Designing a helical binder against a nucleotidyl transferase domain

This site asks a binder to cover exposed hydrophobic side chains while also satisfying the charges of both signs and the backbone groups that lie among them. The surface, a mix of helices, strands and loops, belongs to a polymerase nucleotidyl transferase domain-containing protein from Actinomycetota. None of these binders was made or assayed, so all structures and binding effects are computed.

The target sequence is: MATAAEASLTEDERRVVGRLVELMQERFGGRLRSVWLYGSRARSERPGPESDIDLLTIADPDEGTDDGLTAILLVDQAAQELGVERPLVSIKAYDPGWLESRRQIDSFFIRDVDRDKVVLYGEP

The starting design, a 66-residue minibinder with two helices, is: NPIIYILMRIIYYLYRERQREEFAYDDYYYRRRRYDEAEYEEYREREREYNRLIDPLVSILYELLQ

Each round applies edits chosen by a script to the running best, initially the starting design.

Round 1 makes Tyr12→Asn/Arg48→Tyr, and predicted affinity falls. In the binder's first helix, Tyr12 rests on target Leu69, which the smaller Asn only grazes. In the second helix, Tyr48 gains packing against target Asp52, but binder Asp55 loses its hold on target Leu88 and the Val89 backbone. Either edit could be responsible, and neither is kept.

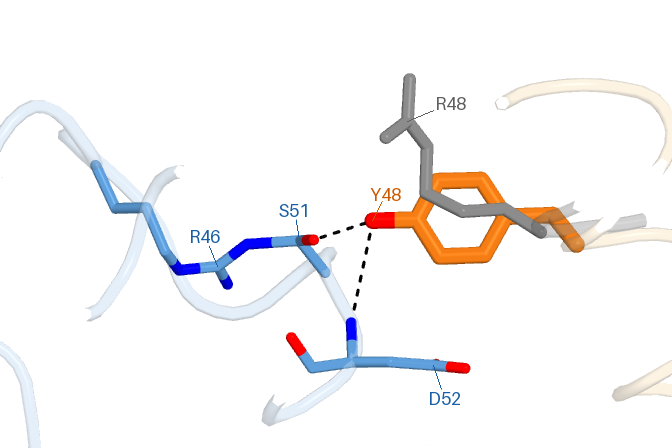
Arg48→Tyr beside target Arg46, Ser51 and Asp52, with the old side chain in gray, the new one in orange and target residues in blue. Here and below, any dashes link polar atoms that lie close in one sampled model; the text follows the consensus of the predictions, so the two can differ.

Round 2, Tyr15→Gln/Glu22→Ala, comes out behind in the prediction. Position 15 makes only glancing contact before and after. Binder Glu22, further along the first helix, forms a salt bridge with target Lys92 and a hydrogen bond with Tyr94, and a methyl group can supply neither. That loss is the likelier cause, though it is not isolated.

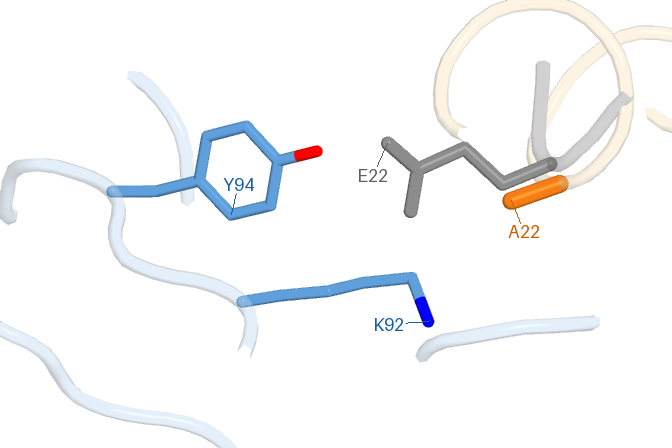
Glu22→Ala with target Lys92 and Tyr94.

With Asp55→Met in round 3, the modelled interaction gets far weaker, and no reliable bound arrangement emerges. From the second helix, Asp55 pairs with target Arg86, lies against Leu88 and hydrogen-bonds to the Val89 backbone. Methionine is longer and a poor hydrogen-bonding partner, so I infer that this spot needs a compact polar group.

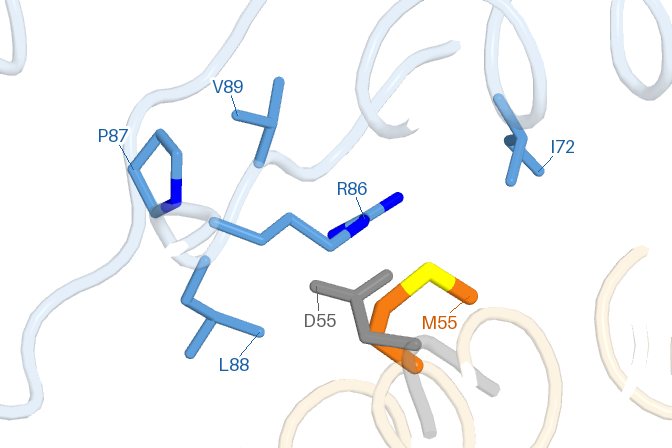
Asp55→Met with target Ile72, Arg86, Pro87, Leu88 and Val89.

Round 4's Glu22→Trp/Tyr29→Glu is predicted to be neutral, and the running best stands. Trp22 gives up the salt bridge but spreads over target Lys92, Tyr94 and Phe109, keeping a hydrogen bond to Tyr94. Glu29 still lies on target Phe108 and adds a bond to the Phe109 backbone. New packing may offset the lost charge pair, something alanine has little surface to do.

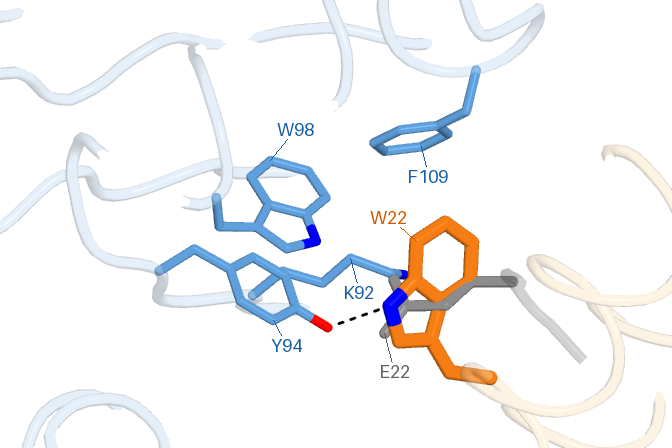
Glu22→Trp with target Lys92, Tyr94, Trp98 and Phe109.

Round 5 tries Arg18→Lys, and the modelled interaction gets weaker. Arg18 reaches from the first helix to hydrogen-bond with the backbone of target Ile91, in a strand. Lysine has the same charge but merely brushes Ser90 and Ile91, and binder Asp26 and Asp55 each lose a bond to the target backbone too. The reach and hydrogen-bonding geometry of the guanidinium group seem to be what counts.

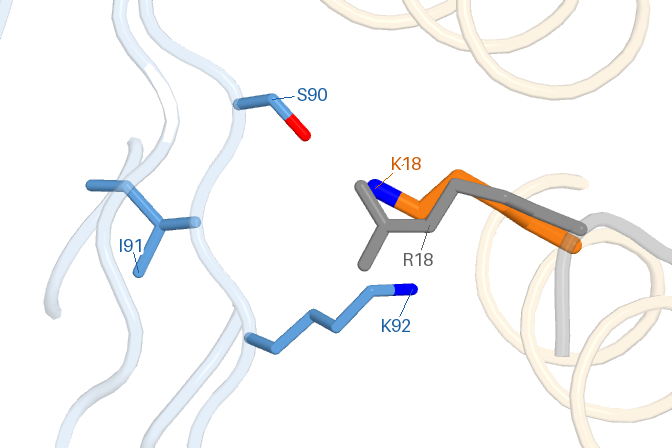
Arg18→Lys with target Ser90, Ile91 and Lys92.

In round 6, Ser59→Phe/Leu65→Ile is predicted to be deleterious. The hydroxyl of Ser59, in the second helix, links target Asp76 and Arg86. Phenylalanine makes neither hydrogen bond and hardly meets Asp76. Position 65 stays on the fringe of target Leu73 either way, so suspicion falls mainly on the lost hydroxyl.

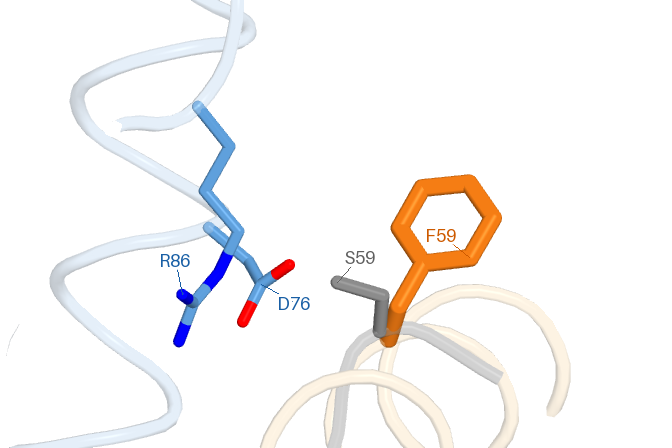
Ser59→Phe with target Asp76 and Arg86.

Round 7 brings Asp26→Tyr/Arg44→Ile, and predicted affinity falls sharply, leaving no trustworthy model of the complex. Asp26, in the first helix, pairs with target Arg102 and hydrogen-bonds to Ser107 and the backbone of Phe108 and Phe109. Arg44, in the second, pairs with target Asp54. Both charges vanish together, and a bulky ring probably suits that close polar network badly, but the blame cannot be divided.

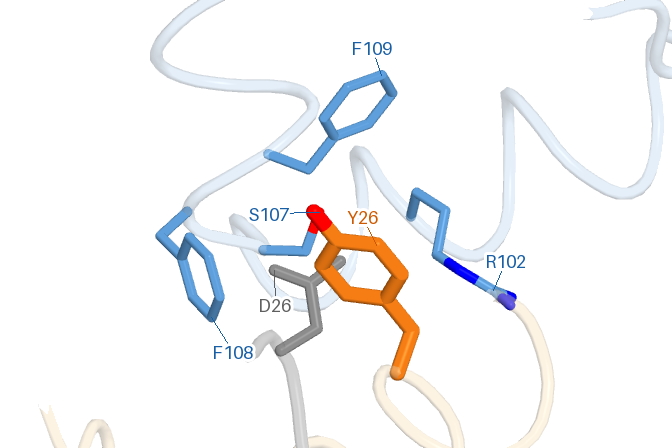
Asp26→Tyr with target Arg102, Ser107, Phe108 and Phe109.

Round 8, Tyr62→Phe, comes out ahead in the prediction and becomes the running best. Near the end of the second helix, the ring still lies across target Leu73, Asp76, Gln77 and Gln80, losing only its hydrogen bond to Gln80. Perhaps the hydroxyl costs more to desolvate than that bond repays. Binder Arg18 also no longer crowds the like-charged target Lys92, though the contacts do not settle the cause.

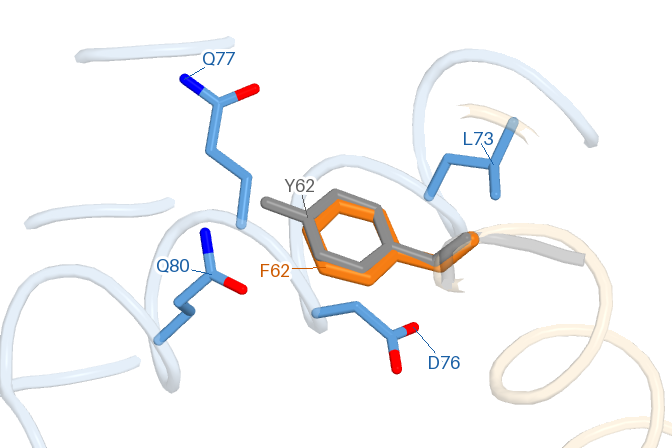
Tyr62→Phe with target Leu73, Asp76, Gln77 and Gln80.

Tyr25→Met in round 9 leaves predicted affinity about level and is not adopted. Tyr25 packs from the first helix onto target Phe108, whereas methionine finds no lasting partner. Binder Tyr40 also loses contact with Phe108 and its hydrogen bond to target Asp112, while binder Phe23 gains target Tyr94. The ring at 25 appears dispensable, perhaps because other binder tyrosines cover Phe108.

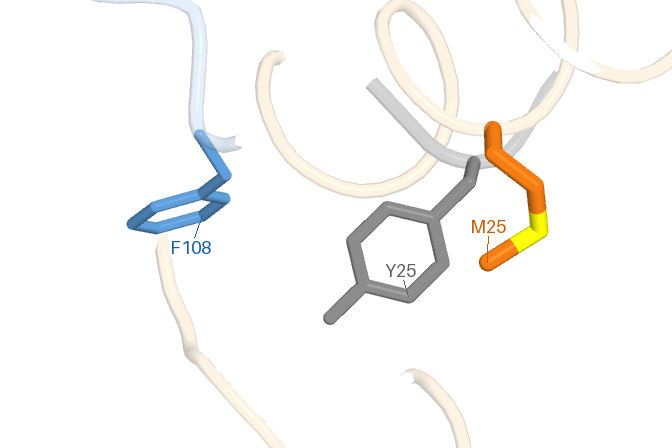
Tyr25→Met with target Phe108.

For round 10 the edits are Arg44→Lys/Arg52→Thr, and the modelled interaction weakens. Both sit in the second helix. Lys44 fails to keep the salt bridge to target Asp54 and ends up near the positive target Arg43, while Thr52 gives up a salt bridge to target Glu50. Either lost pairing could explain the decline.

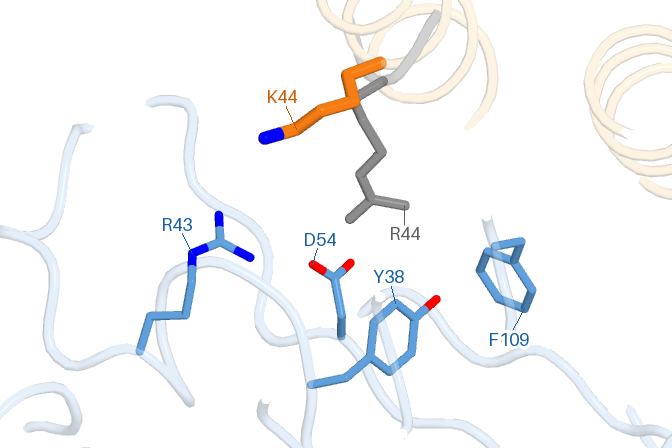
Arg44→Lys with target Tyr38, Arg43, Asp54 and Phe109.

Round 11, Tyr12→Arg/Asp26→Glu, is predicted to be beneficial, and both edits are carried forward. Tyr12 by now only skims target Asp66, and arginine turns that into a salt bridge. Glu26, one methylene longer than aspartate, retains the bonds to target Arg102, Ser107 and the Phe109 backbone, but drops the one to Phe108 and some packing. The new charge pair is a tempting explanation, but the edits arrive together.

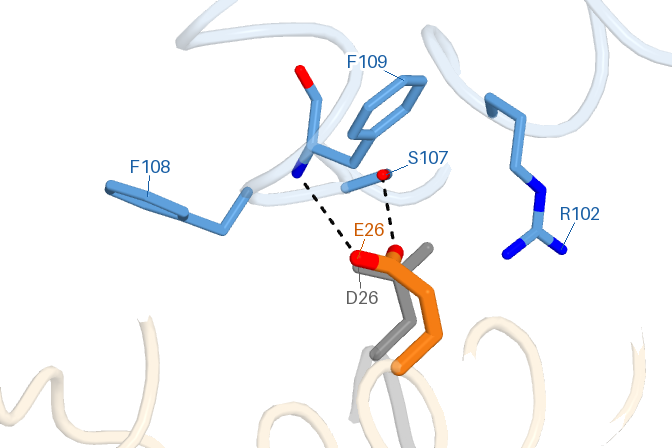
Asp26→Glu with target Arg102, Ser107, Phe108 and Phe109.

With Asp55→Asn/Val58→Ala in round 12, predicted affinity rises, giving a new running best. Asn55 exchanges the salt bridge with target Arg86 for a hydrogen bond and keeps the contacts with Leu88 and the Val89 backbone. Set beside methionine, this suggests that shape and polarity matter more here than charge. A turn along the helix, Ala58 keeps target Ile72 but releases Leu73. The smaller residue may let the binder settle differently, since its Ile11 now meets target Leu69 and its Tyr15 bonds to the Gly68 backbone. Neither edit can claim the gain alone.

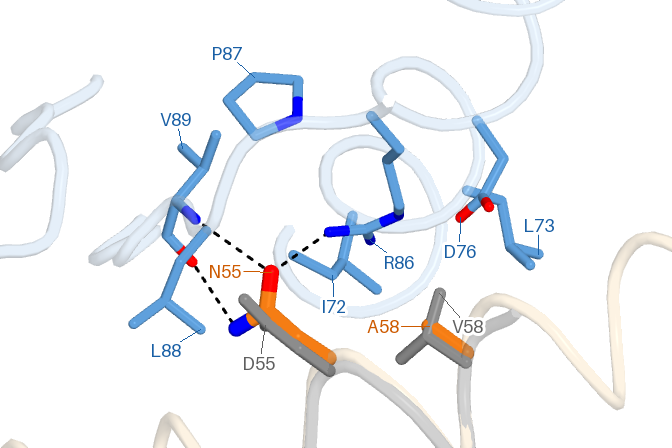
Asp55→Asn/Val58→Ala with target Ile72, Leu73, Asp76, Arg86, Pro87, Leu88 and Val89.

Round 13 makes Tyr40→Phe/Ala58→Lys, and the design comes out far behind in the prediction, with no dependable binding mode. Phe40, in the second helix, lacks the hydroxyl that bonds to target Asp112. Lys58 puts a long, charged chain where a methyl group sits against target Ile72. Crowding or burying that charge seems the larger hazard, though the hydroxyl may matter too.

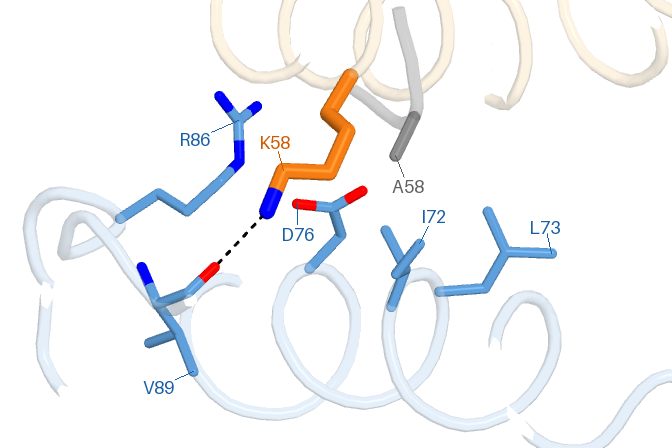
Ala58→Lys with target Ile72, Leu73, Asp76, Arg86 and Val89.

In round 14, Ile54→Leu/Ser59→Asn lowers predicted affinity. Both isomers at position 54 only brush target Ile72. Asn59 keeps the hydrogen bond to target Asp76 but loses Arg86. As with phenylalanine, the link between those two charges is broken, which suggests that serine's small hydroxyl fits particularly well.

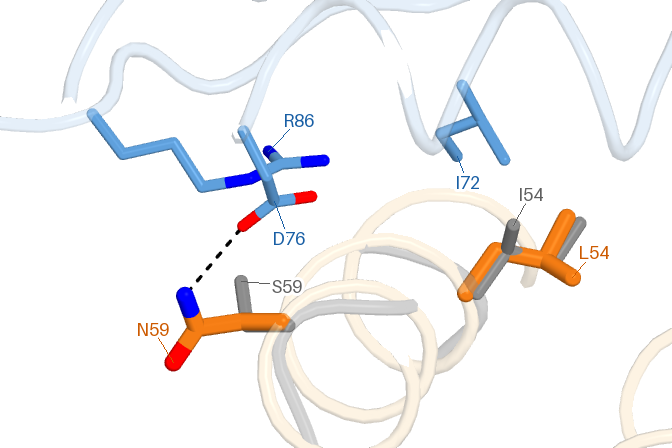
Ile54→Leu/Ser59→Asn with target Ile72, Asp76 and Arg86.

Round 15's Arg12→Gln makes no clear difference to the modelled interaction, so arginine stays. Glutamine replaces the salt bridge and packing at target Asp66 with a hydrogen bond. A polar chain long enough to reach that loop residue apparently suffices, which cautions against crediting round 11 to the new charge alone.

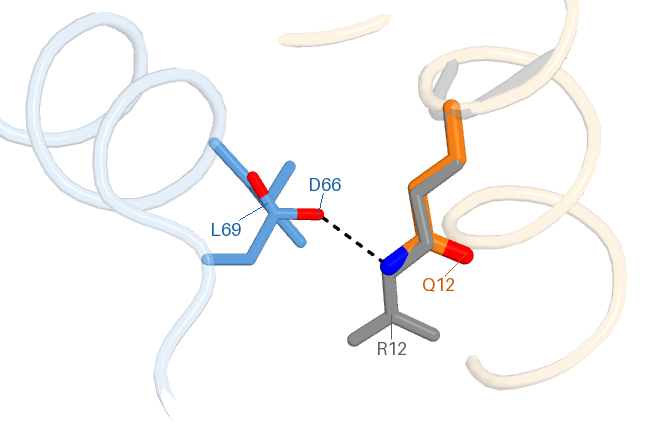
Arg12→Gln with target Asp66 and Leu69.

Round 16, Glu26→Gln/Phe62→Asp, is predicted to be deleterious. Gln26 still hydrogen-bonds to target Arg102, but loses the charge pairing and the bonds to Ser107 and the Phe109 backbone. Asp62 bonds to target Gln80, yet gives up most of the ring's packing and sets a negative charge beside target Asp76. Both changes plausibly contribute, and neither is kept.

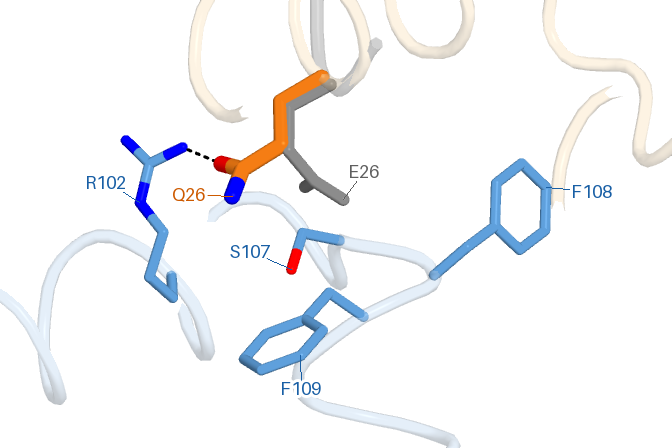
Glu26→Gln with target Arg102, Ser107, Phe108 and Phe109.

The best design overall is the one from round 12, carrying Tyr12→Arg/Asp26→Glu/Asp55→Asn/Val58→Ala/Tyr62→Phe. It comes out far ahead of the start in the prediction, with a confidently modelled interface.

Its sequence is: NPIIYILMRIIRYLYRERQREEFAYEDYYYRRRRYDEAEYEEYREREREYNRLINPLASILFELLQ

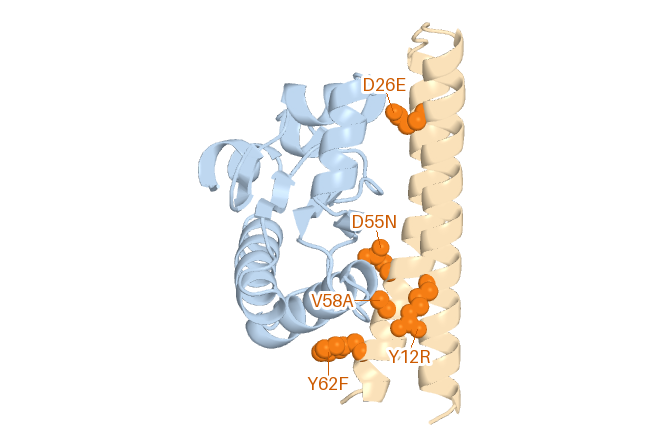
The final complex, with the target in pale blue, the binder in pale orange and the side chains that differ from the start as orange spheres.

Along the binder's first helix, the predictions favor arginine at 18 for the target's Ile91 backbone and an acid at 26 for the target's Arg102 and Ser107. Position 22 suits a residue that engages target Lys92 and Tyr94, either glutamate or possibly tryptophan, and position 12 accepts arginine or glutamine facing target Asp66. Binder Tyr29, Tyr30 and Tyr35 cover target Phe108 and Ile105, although their individual worth is not established.

Along the second helix, they favor arginine at 44 for target Asp54, a compact polar residue at 55 for target Arg86 and the Val89 backbone, and serine at 59 between target Asp76 and Arg86. A small nonpolar residue suits 58, against target Ile72, and phenylalanine suits 62, against the same target helix. Tyr40 is prudent to keep for target Asp112.

The modelled results argue against methionine at 55 and lysine at 18. With less certainty, because these edits came in pairs, they also discourage stripping 22 to alanine, removing the charge at 26, replacing Arg44, enlarging Ser59, or placing lysine at 58 or an acid at 62.